Q: What chemical problem does this site on a bacterial baseplate protein pose?

A: Its helices, strands and loops mix aliphatic and aromatic side chains with polar and charged ones. A binder must cover nonpolar surface without stranding polar groups away from water. All structures and binding effects here are computational predictions, not experimental measurements.

Q: The target sequence is: MPEDEKPPVDEEPPEQLEDEQSEDEEPPENKEIATAVGEQSVKESILIILGTAKGERVMRPNFGCGLNELVFAPNDTTTAAMATEYVTTALQTWEPRIKLEEVNANPDSRESNLLNIDINYSIIATNTKRNLVYPFYLV

The starting nanobody, numbered sequentially along its chain, is: QVQLVESGGGLVQAGGSLRLSCAASGSSSFFNLMGWYRQAPGKQRELVAAITIGRKIKYADSVKGRFTLSRDNAKNTVYLQMNSLKPEDTAVYYCNVKDFEEYWGQGTQVTVSS

Predicted starting complex, target first:
């Protein structure tokens, strides 16, 4: 029985779909619901990693991201390159469920204090591609 | 949605002190940057001081040495201690929180009489 929800966020042919399984009793709705919950869990983890300064967590003092070191920097190409490096390092270190495909940081064309960090990643377990734009505000 | 509750403004004589506070509440765990801006009549809103969740602080040059910004991460509250107040500090002071979105308080009036 097909699941009641199939949310392909990006449509890439050939996209792998999960096979069957389980009904009768209905085995299975489970996989697509569980996948959606798992993908949301990954997104939330990414946001936590990027928003956490190193040293903030008592039990994991190295956890987090260096991005907060840039909050007072000018919004220029050097800062964008540093932001890209900090985000890449943090996600590769602390979010093992993804393969990080690309990170690009660009100053926003309308808000001079906004650096948009475009993050493209794949969820390894499902080979599902996702995109997240992280708005990083400077002062 | 994030809500900001500001307090502590008022009227004070030059040389006096005030302490502003701003408590942030809501569903976000990303109160990464908190701070205060101010706007005097006829002027642009300007930064007063901002503090990161890691407690790195930036002050406007005009307030360095007189104002002290601090935060209590358990309460998601930021405090601005304003000492040696001058008439030119007279303005509406706005709490500002930046995380995934930007939020502004409604403002609190600070008036420093000479």

Each design modifies the parent, the best binder so far. Hypothetically, would p.Lys56Ser in CDR2 make this binder worse or better?

A: Better, by prediction. The starting nanobody has no reliable pose, whereas Ser56 grazes target Phe72. A shorter, uncharged side chain may sit more easily beside that ring, though there are no old contacts to compare. This becomes the parent.

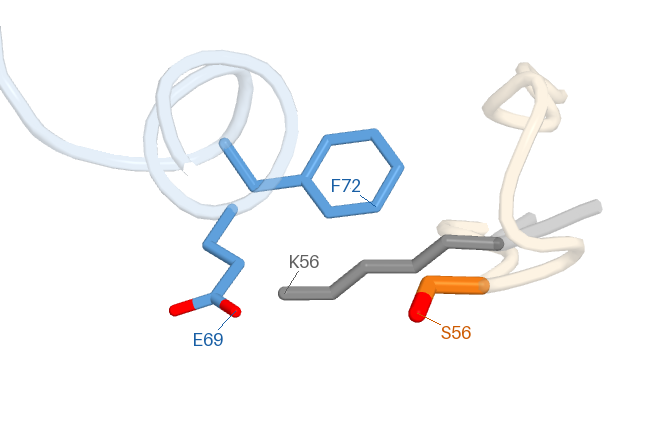
Binder p.Lys56Ser near target Glu69 and Phe72, with the old side chain gray, the new orange and target residues blue. Dashes in these pictures mark polar contacts in a single prediction; the text counts only contacts that most of the models share.

Q: What consequence does p.Ile53Asn, also in CDR2, have for binding?

A: Predicted binding strengthens. Ile53 rests against target Glu56, while Asn53 hydrogen-bonds to the backbone of target Gly51. An amide probably suits these polar surroundings better than a branched hydrocarbon. Asn53 is kept.

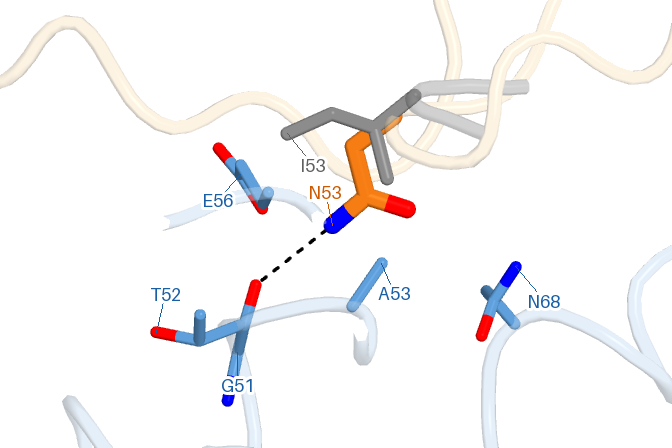
Binder p.Ile53Asn with target Gly51, Ala53 and Glu56.

Q: Does p.Ser56Thr favour binding or disfavour it?

A: Neither, the predictions suggest. Threonine adds a methyl group and turns serine's light touch on target Phe72 into packing, without evident benefit. Ser56 stays.

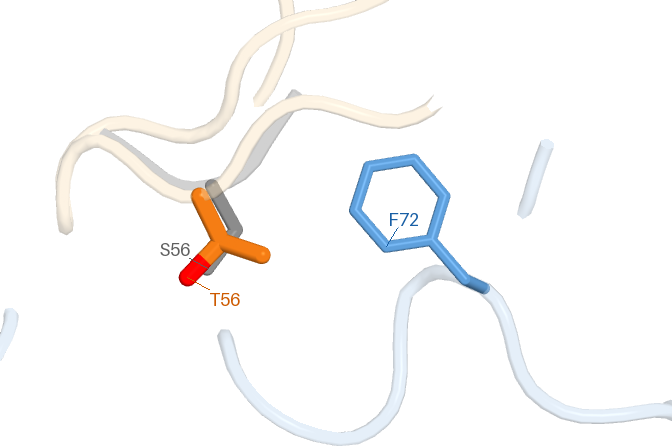
Binder p.Ser56Thr beside target Phe72.

Q: What's the effect of p.Asn32Phe in CDR1?

A: Negative, and strongly so in the model. Asn32 skims target Gly51 and Tyr134; Phe32 instead presses against target Val71 and Phe136. A like-charge approach between binder Glu102 and target Glu111 also disappears. These changes sound helpful and do not explain the loss, though the ring may be too bulky. The parent stands.

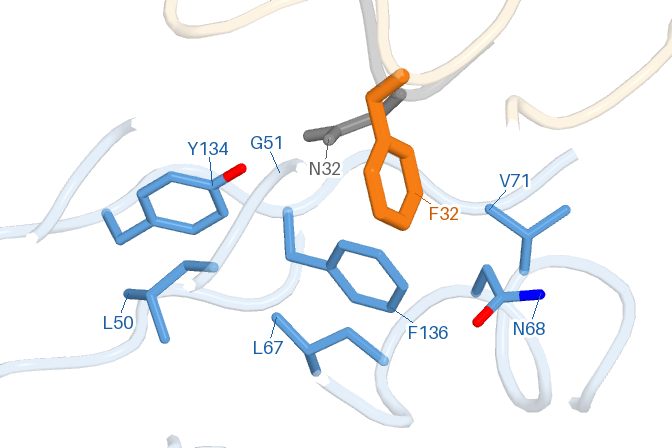
Binder p.Asn32Phe near target Val71 and Phe136, with the old binder overlaid on the new pose.

Q: Would p.Lys58Val in CDR2 make binding worse or better?

A: Far worse, as computed. Lys58 lies against target Phe72, and with valine no dependable pose emerges. Lysine's long hydrocarbon stem may reach a ring that valine cannot. Lys58 is retained.

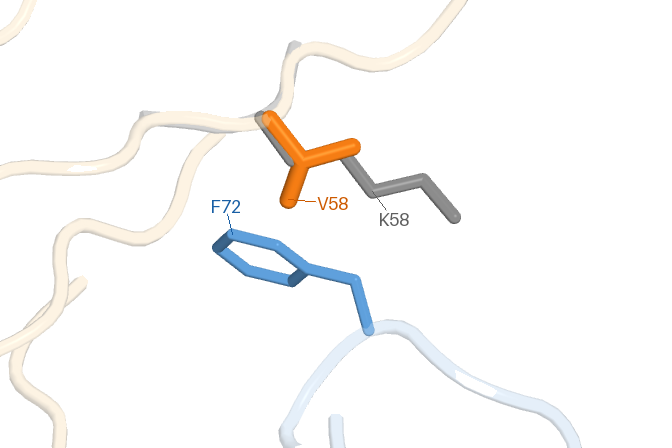
Binder p.Lys58Val beside target Phe72.

Q: What consequence does p.Phe100Glu have in CDR3?

A: Essentially none for predicted binding. Phe100 covers target Leu47, Tyr134 and Pro135. Glu100 gives up the leucine but keeps the other two and hydrogen-bonds to Tyr134, perhaps compensating. The parent keeps Phe100.

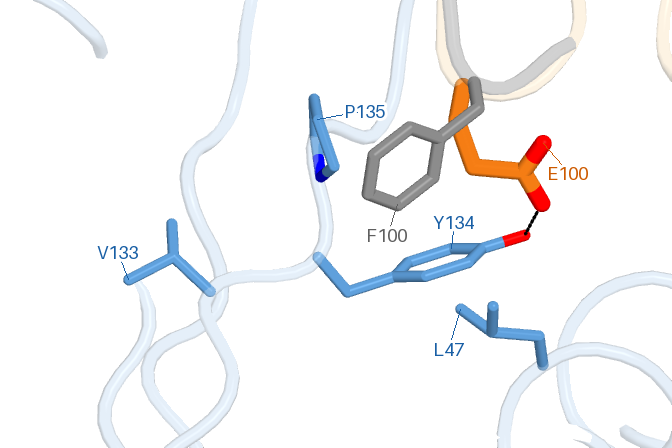
Binder p.Phe100Glu with target Leu47, Tyr134 and Pro135.

Q: Does p.Ile57Asn in CDR2 favour binding?

A: Predicted binding hardly moves. Both side chains only brush target Phe72, so polarity here seems to matter little. Ile57 remains.

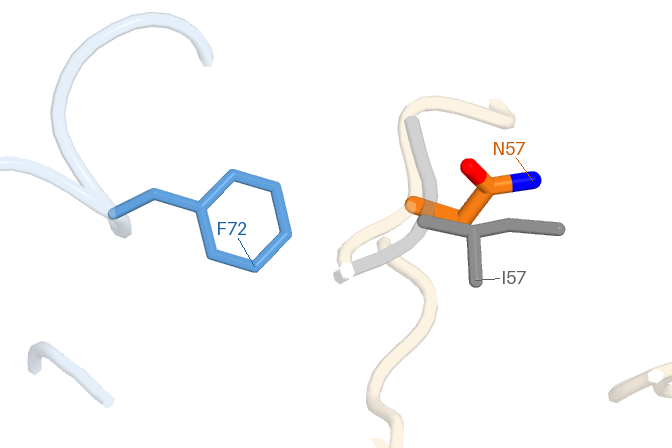
Binder p.Ile57Asn near target Phe72.

Q: What's the effect of p.Lys98Gln in CDR3?

A: Strongly negative, by prediction. Lys98 packs against target Tyr137, while the glutamine design has no trustworthy pose. Lysine's reach or positive charge could suit the aromatic ring, but the two cannot be separated here. Lys98 stays.

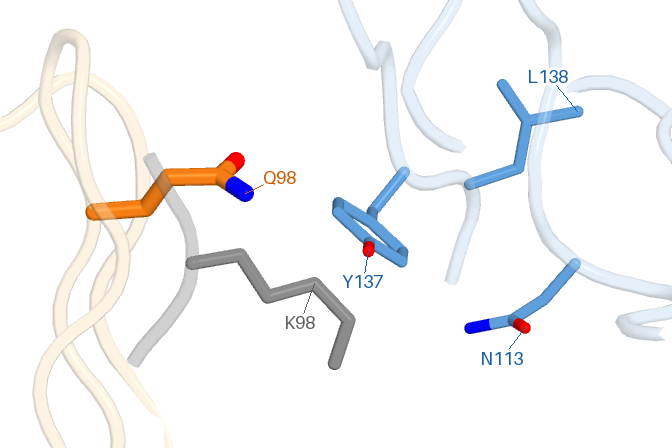
Binder p.Lys98Gln near target Tyr137 and Leu138.

Q: Would p.Ser29Tyr in CDR1 together with p.Glu102Ile in CDR3 make the binder worse or better?

A: Better, in the model. Neither residue at binder position 29 makes a persistent target contact. Ile102 preserves glutamate's packing on target Tyr137 without placing a negative charge near target Glu111, and binder Phe30 gains target Leu47 and Gly51. Relief of repulsion is plausible, but neither substitution can take sole credit. Both carry forward.

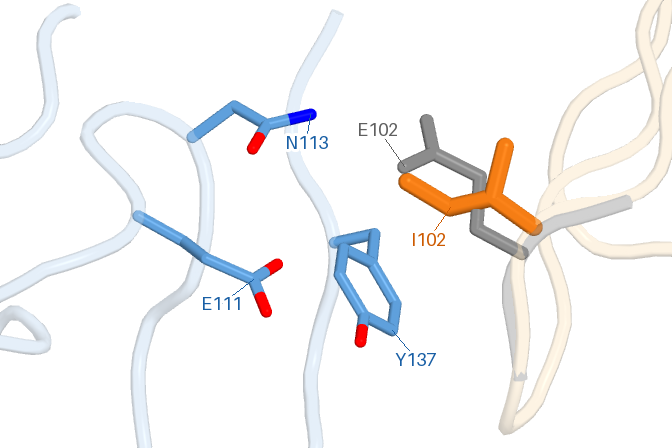
Binder p.Glu102Ile with target Glu111 and Tyr137.

Q: What consequence does p.Asn32Ile have?

A: Binding is expected to strengthen. Where asparagine skims target Gly51 and Tyr134, isoleucine settles against target Gly51 and Asn68. Binder Phe30 trades target Leu47 and Gly51 for Glu56. Binder Ala50 and Asn53 gain target Phe72 and Ala53, respectively, while binder Lys98 leaves target Tyr137. A medium-sized aliphatic group may fit where phenylalanine, in an earlier parent, does not. Ile32 joins the parent.

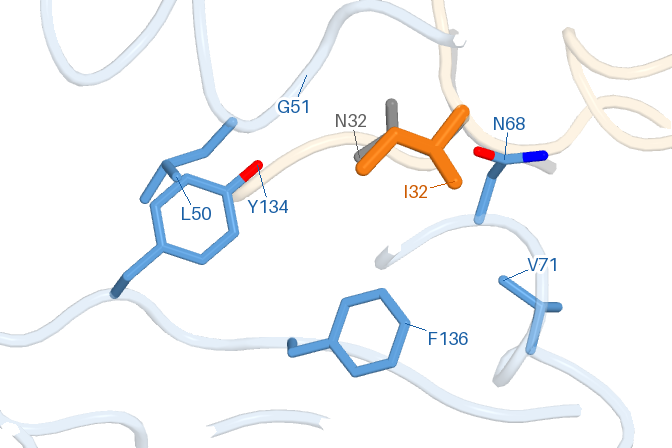
Binder p.Asn32Ile with target Gly51, Asn68 and Tyr134.

Q: Does p.Asp99Asn in CDR3 favour binding or disfavour it?

A: The prediction favours it. Asp99 lightly touches target Pro135 and Tyr137, and Asn99 adds only a graze of target Tyr134. Such faint contacts explain little, although shedding a negative charge may help against this acidic target. Asn99 is adopted.

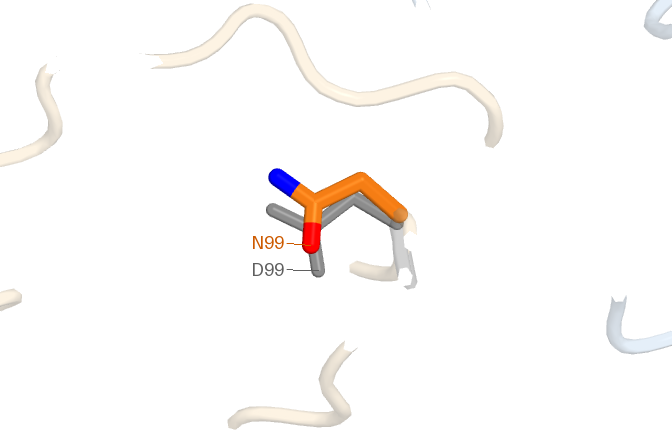
Binder p.Asp99Asn, with no target residue close enough to be drawn.

Q: What's the effect of p.Ile102Phe?

A: Sharply negative, as modelled. Both residues meet target Tyr137, but the pose shifts. Binder Asn53 gains a hydrogen bond to target Asn68, while binder Tyr29, Ile32 and Leu33 lose target Leu47, Phe136 and Val139, respectively. The larger ring seems to unseat CDR1. Ile102 remains.

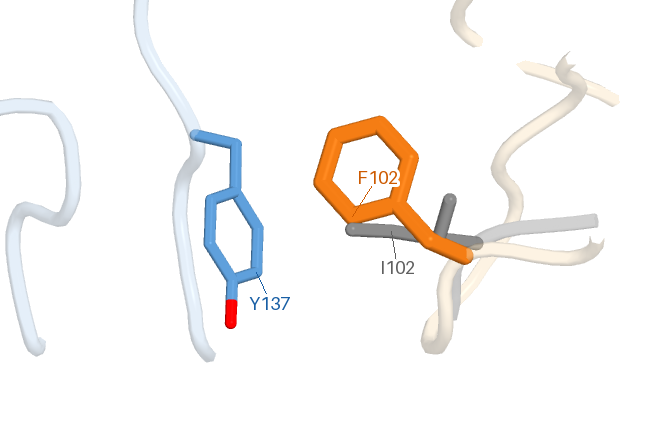
Binder p.Ile102Phe beside target Tyr137.

Q: Would p.Tyr29Asp with p.Ile32Val be worse or better?

A: Much worse, by prediction. In this parent Tyr29 lies on target Leu47 and Ile48, whereas Asp29 finds no lasting contact. Val32 keeps target Gly51 and Asn68 but loses isoleucine's contact with Phe136. Both substitutions remove nonpolar packing, so either or both could be responsible. Neither is kept.

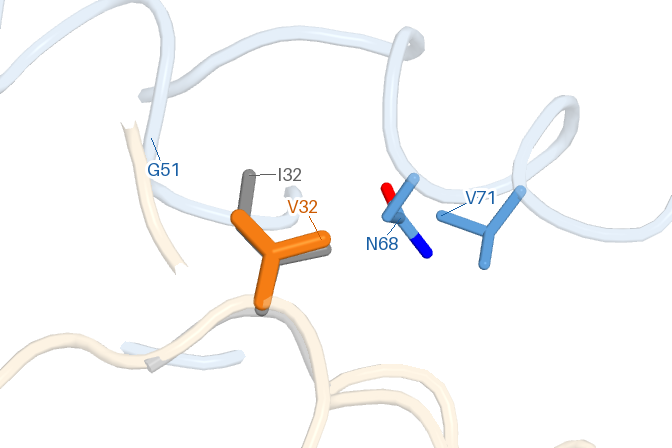
Binder p.Ile32Val near target Gly51, Asn68 and Val71, with the old binder overlaid on the new pose.

Q: What consequence does p.Asn53Gly have?

A: Computed binding is about unchanged. Asn53 hydrogen-bonds to target Glu56 and the Gly51 backbone, and packs against target Ala53 and Glu56. Glycine merely brushes target Ala53, Glu56 and Asn68, but other contacts may compensate. Binder Gly54 forms a backbone hydrogen bond to target Asn68, binder Arg71 forms a salt bridge with target Glu56, and binder Ile32 reaches target Tyr134. Asn53 stays, though its amide appears dispensable.

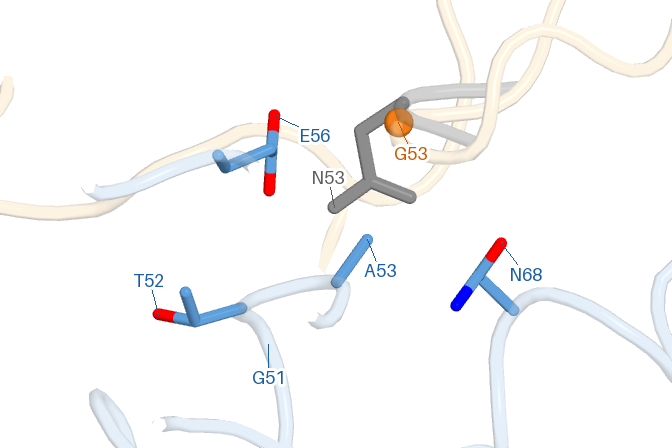
Binder p.Asn53Gly with target Gly51, Ala53, Glu56 and Asn68.

Q: Do p.Tyr29His and p.Phe30Lys together favour binding or disfavour it?

A: Neither, it seems from the model. His29 keeps tyrosine's contact with target Leu47, loses Ile48 and hydrogen-bonds to target Glu44. Phe30 rests on target Thr52 and Glu56, whereas Lys30 only grazes Glu56. Binder Ile32 also loses target Phe136. The new hydrogen bond may offset the reduced packing, but the individual effects are unknown. The parent is unchanged.

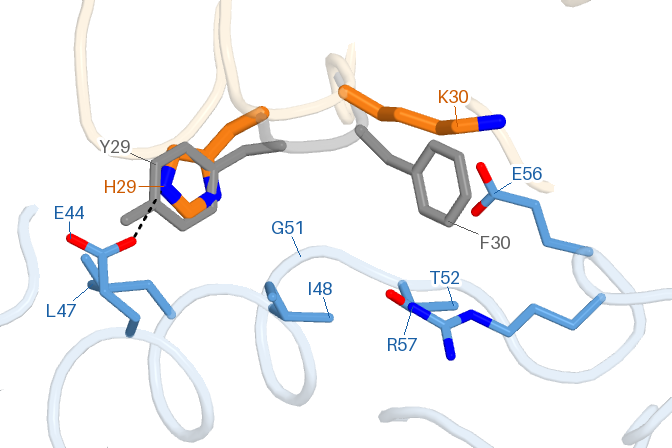
Binder p.Tyr29His and p.Phe30Lys with target Glu44, Leu47, Ile48, Thr52 and Glu56.

Q: What's the effect of p.Phe100Asn?

A: Negative, by prediction. Of phenylalanine's target partners Leu47, Tyr134 and Pro135, asparagine retains only Tyr134, and binder Ala50 loses target Phe72. Since the longer glutamate is tolerated in an earlier parent, reach may matter more than aromaticity. Phe100 stays.

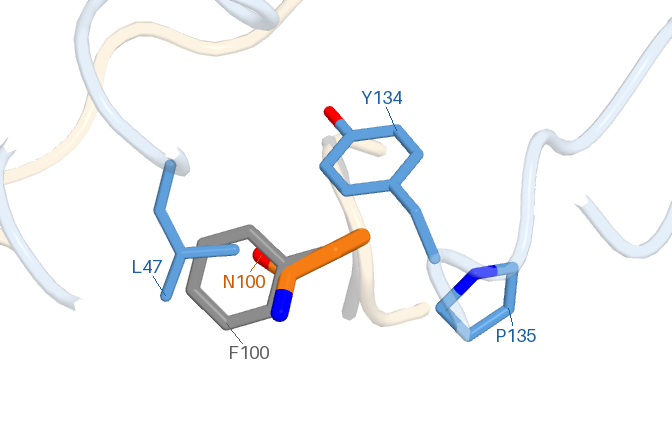
Binder p.Phe100Asn with target Leu47, Tyr134 and Pro135.

Q: Which design is best overall?

A: The one carrying p.Ser29Tyr, p.Asn32Ile, p.Ile53Asn, p.Lys56Ser, p.Asp99Asn and p.Glu102Ile. It is predicted to bind far better than the starting nanobody, with a confidently modelled interface.

Its sequence is: QVQLVESGGGLVQAGGSLRLSCAASGSSYFFILMGWYRQAPGKQRELVAAITNGRSIKYADSVKGRFTLSRDNAKNTVYLQMNSLKPEDTAVYYCNVKNFEIYWGQGTQVTVSS

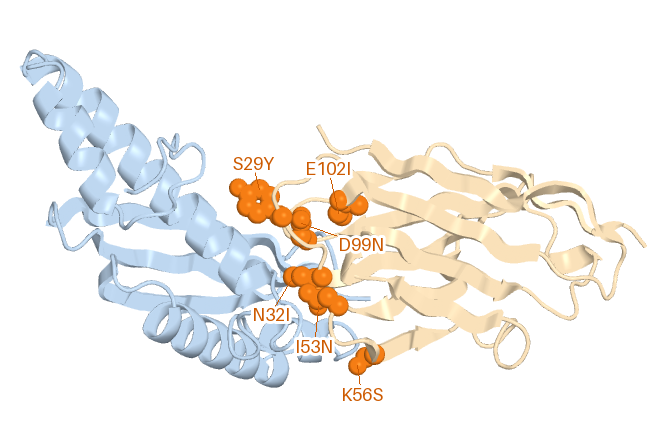
The whole final complex, with the target pale blue, the binder pale orange and side chains differing from the start as orange spheres.

Q: What does this target want from a binder?

A: The predictions favour well-fitted packing across several patches. Target Phe72 is surrounded by binder Leu33, Ala50, Thr52, Ser56 and Lys58, with a small, uncharged side chain preferred at 56 and lysine at 58. Binder position 32 suits isoleucine, which meets target Gly51, Asn68 and Phe136. Binder Tyr29 covers target Leu47 and Ile48, while Phe30 rests on target Thr52 and Glu56, although histidine and lysine together can replace them. At binder position 53, asparagine or glycine suits the polar surroundings.

Along the target's strand, the predictions favour a residue at binder position 100 long enough to reach Tyr134 and Pro135, and isoleucine at 102 against Tyr137. They also prefer neutral asparagine at 99 and lysine at 98, though the latter has no packing contact in the final model.

They argue against phenylalanine at 32 or 102, valine at 58, glutamine at 98, asparagine at 100, and aspartate at 29 paired with valine at 32. Extra contacts alone do not guarantee better predicted binding, because a substitution can disturb the fit elsewhere.